Target, a STAS domain-containing protein from Methanoregula: MENGNITNERSIIMEIHCTKAPELTIVAITGKLDANTIADFQTSCADLPVMPTVLDLSRLEYMSSSALRALLQLKRDFSKQGAPVVIAGSDGLVDKVLRVSGFEQIFVLFPSVDEAVRVMTRGGG

Starting binder, a 113-residue nanobody (VHH): QVQLVESGGGLVQPGRSLRLSCAASGYLFGLFSLAWYRQAPGKQRELVASINVNGSKPYADSVKGRFTISRDNGKNTVYLQMNSLKPEDTAVYYCNVIGMEYWGQGTQVTVSS

The site combined loop residues of the target (P52, G82, P84, F107, V108, F110 and the glycine-rich tail) with V86 on a strand and the helical stretches around K80, Q105 and M120. The binder's CDR1 lay across the mostly nonpolar patch around P84 and M120, CDR2 met the target's E104 to V108, and CDR3 reached its K80 and G82. Numbering runs sequentially along each chain, without an antibody scheme, and all mutations are in the binder.

Every structure and outcome here was computed, and none was measured at the bench. Each mutant was made from, and compared with, the best design so far, which I'll call the incumbent.

The takeaway for Y102H was that predicted binding held steady. The CDR3 tyrosine had only grazed the target's K80 and Q81, and histidine made no lasting contact, so there was probably little to lose. The starting design remained the incumbent.

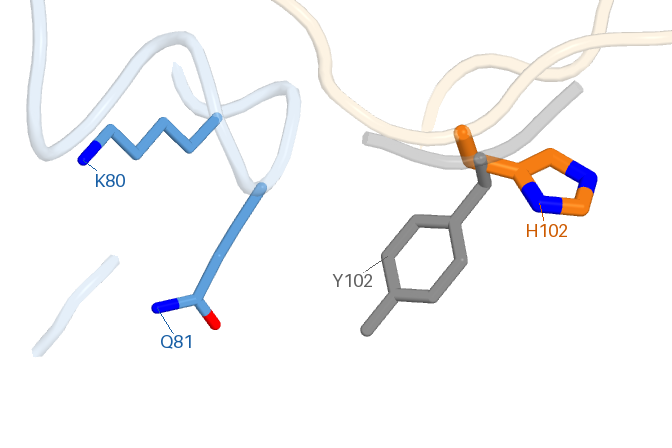
Y102H beside target K80 and Q81, with the old side chain gray, the new one orange and target residues blue, as in all the close-ups. Dashes in these pictures mark polar contacts in a single prediction; the discussion ignores those that don't recur across predictions.

With N54K+I98V+G99H, the modeled complex formed less readily. In CDR2, K54 lay against the target's E104 and Q105 just as asparagine had. In CDR3, V98 still only brushed target S79, while H99 traded glycine's faint contacts with S79 and K80 for packing on R76. The binder even gained a backbone hydrogen bond from V53 to target Q105, so the contacts did not explain the decline. The mutant was dropped.

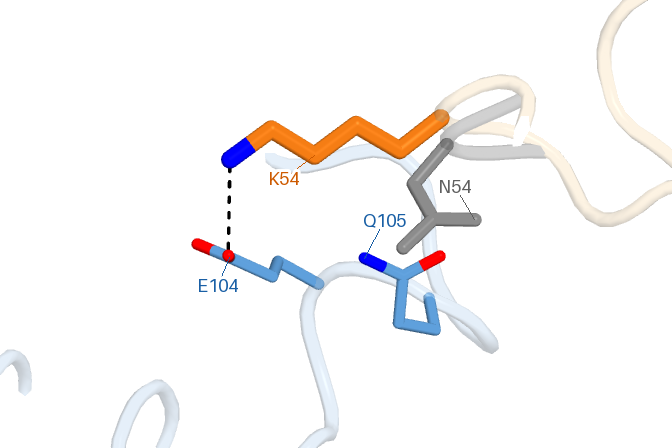
N54K with target E104 and Q105.

Adding V53T+M100V+E101D was predicted to make binding much weaker, and the model could not place the binder with confidence. V53 had nestled against the target's Q105 to V108, M100 had rested on its G82, and E101 had paired backbones with its K80. Putting a hydroxyl into a greasy contact could hurt, as could shortening the CDR3 side chains, but this mutant could not separate those effects.

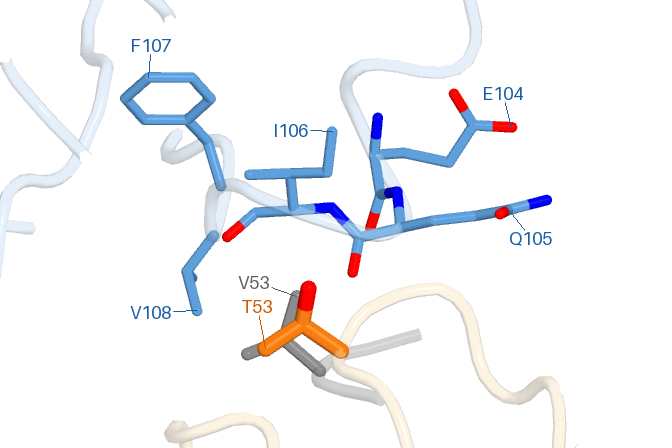
V53T laid onto the earlier design's pose, with target E104 to V108.

The modeled complex suggested that L28T left binding about unchanged. This CDR1 leucine had packed against the target's P52, P84 and M120, whereas threonine hydrogen-bonded to the backbone of V119. The binder's Y27 left the target's tail and picked up P52 and P84, which may have made up for the missing leucine. The incumbent stayed.

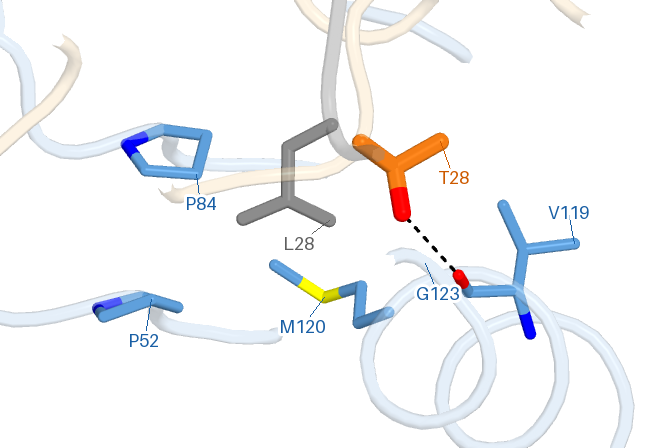
L28T with target P52, P84, V119, M120 and G123.

For V53A, the model expected binding to fall sharply, and no reliable pose emerged. As a lone mutation, this one was informative. Alanine lacks the methyl branches that valine had pressed against the target's Q105, I106, F107 and V108, so that nonpolar bulk seemed to anchor CDR2. The earlier mutant containing T53 fitted this reading, though it could not confirm it.

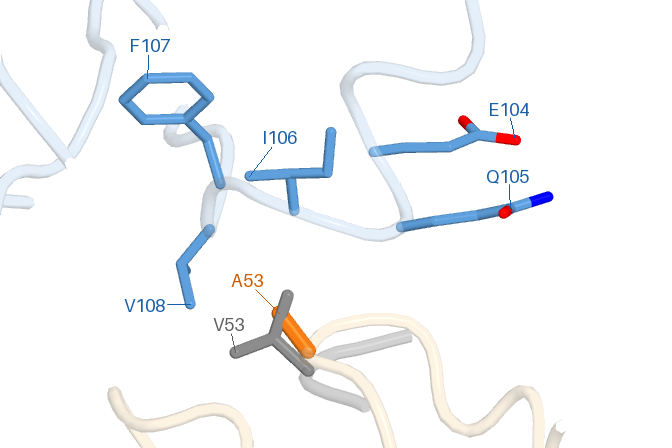
V53A with target E104 to V108.

For L31F, the upshot was a large loss of predicted binding. Leucine had sat among the target's P84, V86, V108, F110 and M120. Phenylalanine kept those neighbors, added V119 and made a hydrogen bond from its backbone to K75, while the binder's Y27 and N54 lost target G125 and E104, respectively. The contacts alone hardly explained so big a drop. My guess is that the rigid ring fitted poorly in a hollow that suited leucine.

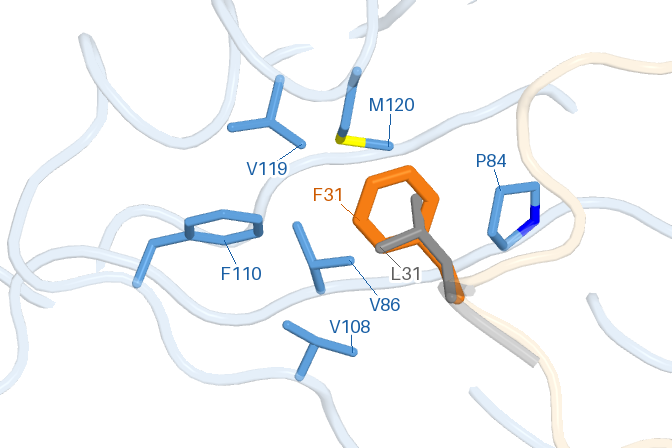
L31F among target P84, V86, V108, F110, V119 and M120.

Upon L28Y, the complex was predicted to form more readily. Tyrosine gave up leucine's contacts with the target's P52, P84 and M120, packed instead against V119 and R122, and hydrogen-bonded to R122. As in the threonine mutant, the binder's Y27 moved onto target P52 and P84. That shift had not been enough before, so the gain plausibly came from tyrosine's longer reach and its mix of aromatic surface and polar tip. L28Y became the incumbent.

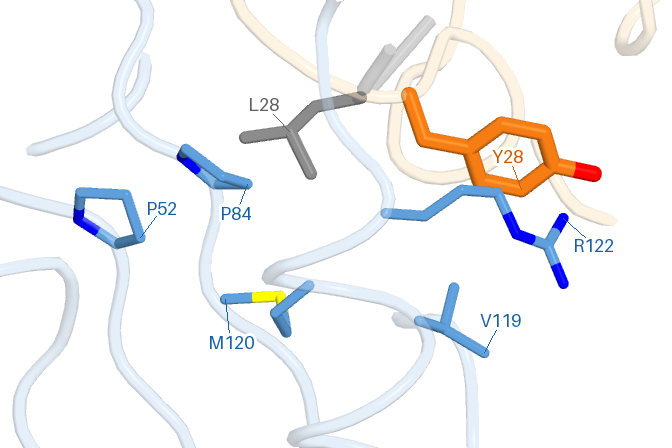
L28Y with target P52, P84, V119, M120 and R122.

Adding F32L to that design was expected to make binding weaker. The CDR1 phenylalanine had covered the target's G82 and P84, and leucine reached only P84. The binder's L31 gained some packing, but Y28 lost its hydrogen bond to target R122 and V53 slipped off Q105 and F107. A flat ring apparently seated this loop better, so F32 stayed.

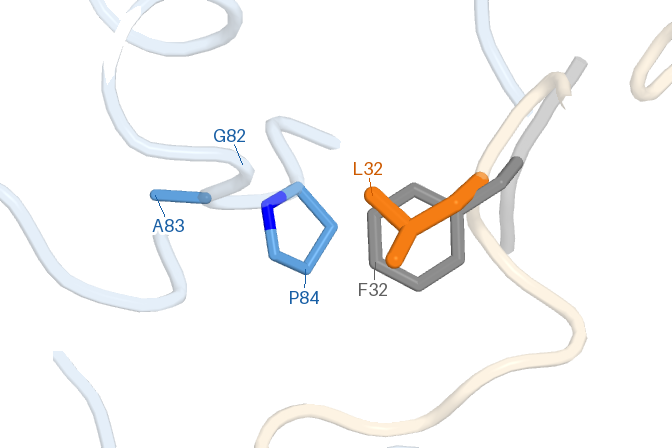
F32L with target G82, A83 and P84.

In the model, G30Y+S56R+M100V loosened binding greatly and left no trustworthy pose. In the incumbent, G30 had just brushed target V108, and S56 had made no stable contact. M100 had more to lose, with a backbone hydrogen bond to target S79 and packing on Q81 and G82. That made M100V a suspect, though an unproven one at this point.

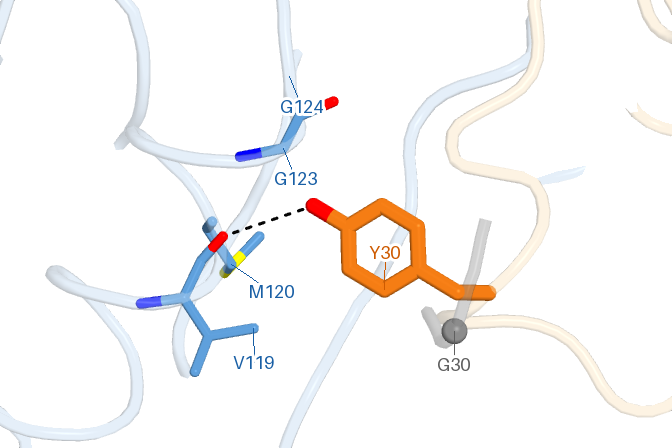
G30Y with target V119, M120, G123 and G124.

For G30Y+F32Y+P58I, the model expected binding to hold. Y30 packed against target V119, and Y32 kept the ring on P84 while hydrogen-bonding to the backbone of G82. Position 58, in CDR2, stayed clear of the target with either side chain. Meanwhile the binder's Y28 left V119 and displaced Y27 from P52 and P84, so gains and losses may have canceled. Nothing was carried forward.

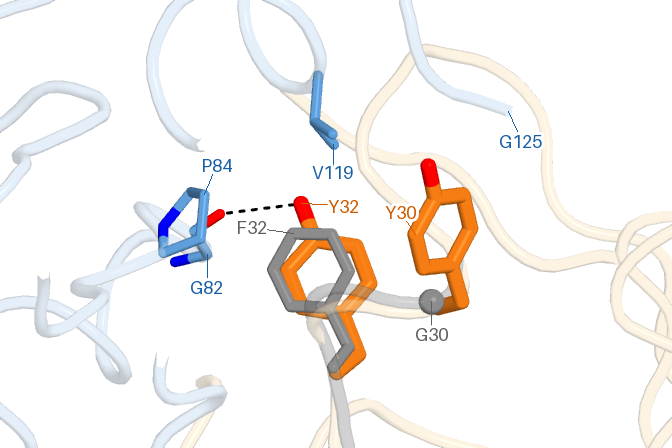
F32Y and G30Y with target G82, P84, V119 and G125.

The takeaway for F32Y+N54R+S56R was that predicted binding improved. Y32 again rested on target P84 and bonded to the G82 backbone. R54 packed against the target's E104 and Q105, as asparagine had, and R56 came just within reach of Q105. The binder's unchanged N52 now hydrogen-bonded to Q105, including its backbone, although V53 lost F107.

Positive charge near the acidic E104 might have helped, but no salt bridge appeared, and both K54 and R56 had occurred in losing mutants. Y32 had been part of a tie. No single mutation could take the credit, and all three joined L28Y in the new incumbent.

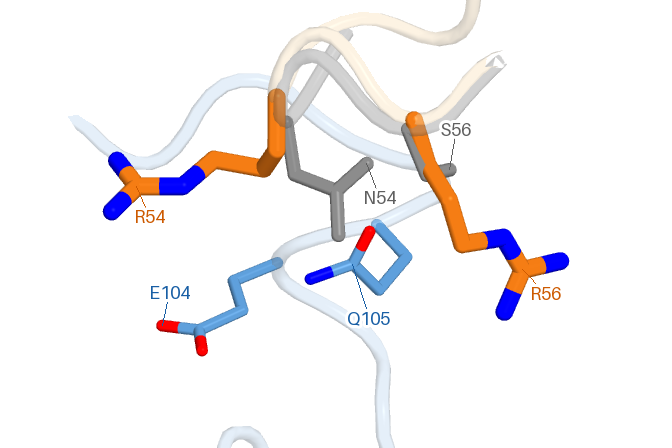
N54R and S56R with target E104 and Q105.

With M100V alone, the computed complex formed far less readily. Methionine's backbone bond to target S79 and its packing on Q81 and G82 gave way to glancing contacts with S79, K80 and G82. The binder's G26 also lost a backbone bond to target G124. Valine is short and branches right beside the main chain, so it probably could neither reach as far nor let CDR3 lie as close. This mutation could by itself have accounted for the earlier losses that included it, and it was discarded.

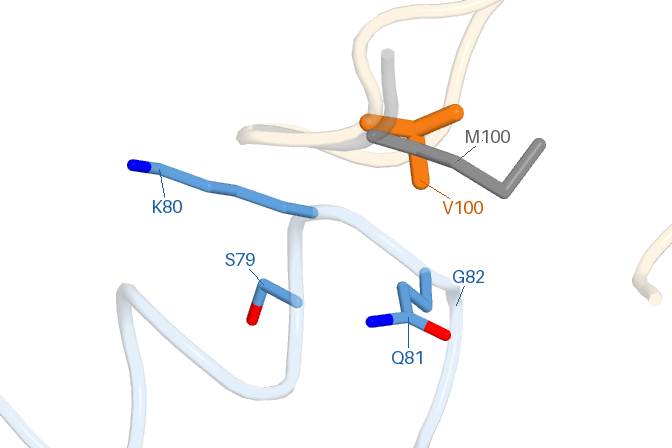
M100V with target S79, K80, Q81 and G82.

Adding I98V was predicted to make essentially no difference. Both side chains only skimmed target S79, so the missing carbon presumably mattered little. This also made I98V an unlikely cause of the decline seen with N54K+I98V+G99H. The incumbent kept I98.

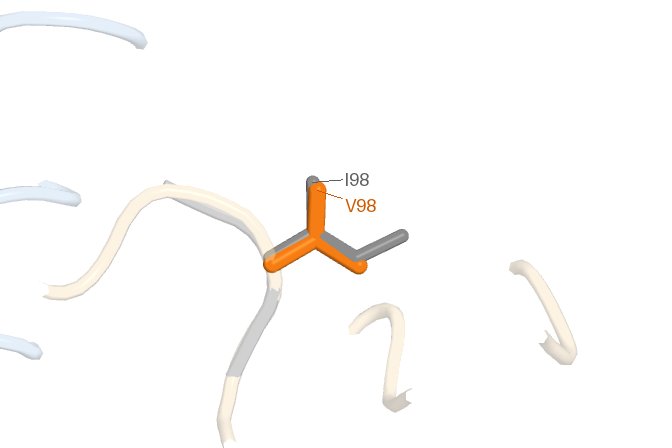
I98V, with no target residue near enough to be drawn.

The model suggested that G30Y+M100V+E101D loosened binding severely, and it settled on no convincing pose. G30 had contributed only a light touch on target V108, but M100 and E101 had fastened CDR3 to the backbone of the target's S79 and K80. Since M100V was so damaging alone, little could be concluded about its companions.

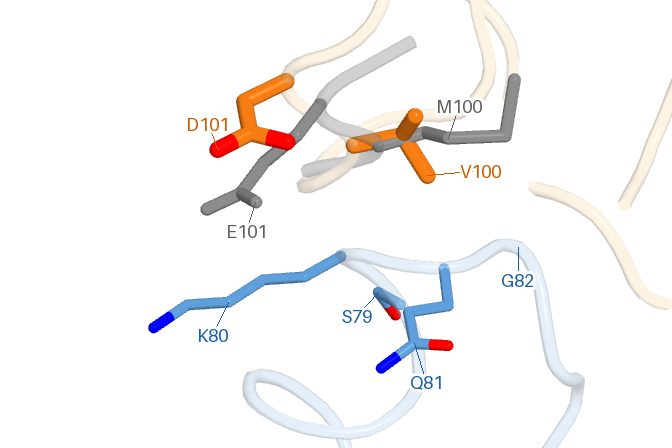
M100V and E101D laid onto the earlier design's pose, with target S79 to G82.

For Y28F+Y32F+I98E, predicted binding fell. F28 kept target V119 but lost R122 entirely, and F32 packed on G82, A83 and P84 without tyrosine's hydrogen bond. E98 only grazed target S79, like isoleucine, yet the binder's M100 lost its backbone bond to S79 and its contact with Q81. The result was consistent with useful tyrosine hydroxyls, although the new charge at 98 could equally have disturbed CDR3. The incumbent stood.

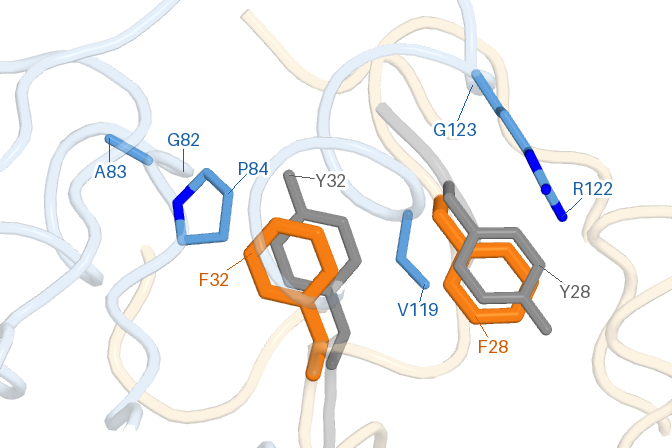
Y28F and Y32F with target G82, A83, P84, V119, R122 and G123.

The verdict on Y27N+Y28G+Y102N was a steep decline in predicted binding, with the binder's placement left uncertain. Y27 had covered the target's P52 and P84, and Y28 had engaged V119 and R122. Y102 had been peripheral and had tolerated histidine, so stripping the neighboring rings from CDR1 was the likelier cause.

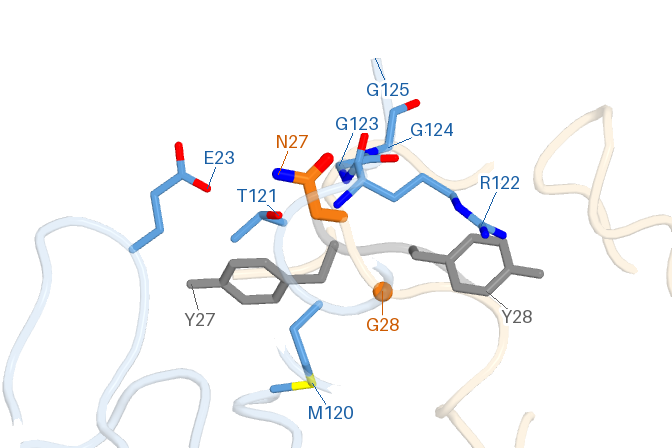
Y27N and Y28G laid onto the earlier design's pose, with target E23 and M120 to G125.

Upon R54E+M100V+E101D, the modeled complex formed much less readily and had no dependable pose. R54 had lain against the target's E104 and Q105, where a glutamate might be repelled. However, this mutant also altered the CDR3 residues that had held target S79 to G82, and M100V was enough to explain the loss without any charge effect.

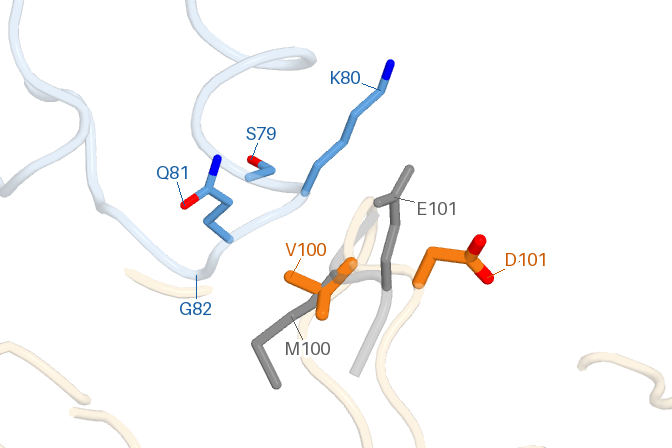
M100V and E101D superposed on the earlier design's pose, beside target S79, K80, Q81 and G82.

The best design overall was therefore L28Y+F32Y+N54R+S56R, which had a confidently modeled interface and was predicted to bind far better than the start.

Final binder: QVQLVESGGGLVQPGRSLRLSCAASGYYFGLYSLAWYRQAPGKQRELVASINVRGRKPYADSVKGRFTISRDNGKNTVYLQMNSLKPEDTAVYYCNVIGMEYWGQGTQVTVSS

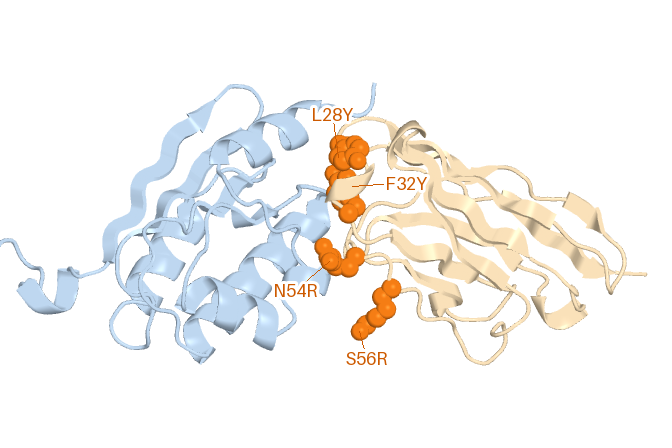
The whole final complex, with the target pale blue, the binder pale orange and the side chains that differ from the start as orange spheres.

The predictions favored a binder that gripped this target with all three loops. In CDR1, that meant leucine at 31 for the hollow around the target's P84, F110 and M120, tyrosine at 28 to reach its V119 and R122, and a ring at 32 over its G82 and P84. Y27 covered target P52 and P84, though it was never tested alone. In CDR2, valine at 53 supplied nonpolar bulk against target I106 and V108, while N52 hydrogen-bonded to Q105. Arginines at 54 and 56 and the hydroxyl at 32 were favored only as a set. In CDR3, long, unbranched M100 and its neighbor E101 paired backbones with the target's S79 and K80.

The clearest things to avoid, by the same predictions, were shrinking V53 to alanine, enlarging L31 to phenylalanine, replacing M100 with valine and, less severely, trading the ring at 32 for leucine. Positions 98 and 102 tolerated the conservative changes tried there. Extra contacts were no guarantee of better predicted binding, and side chains that suited the shape of each patch seemed to matter more.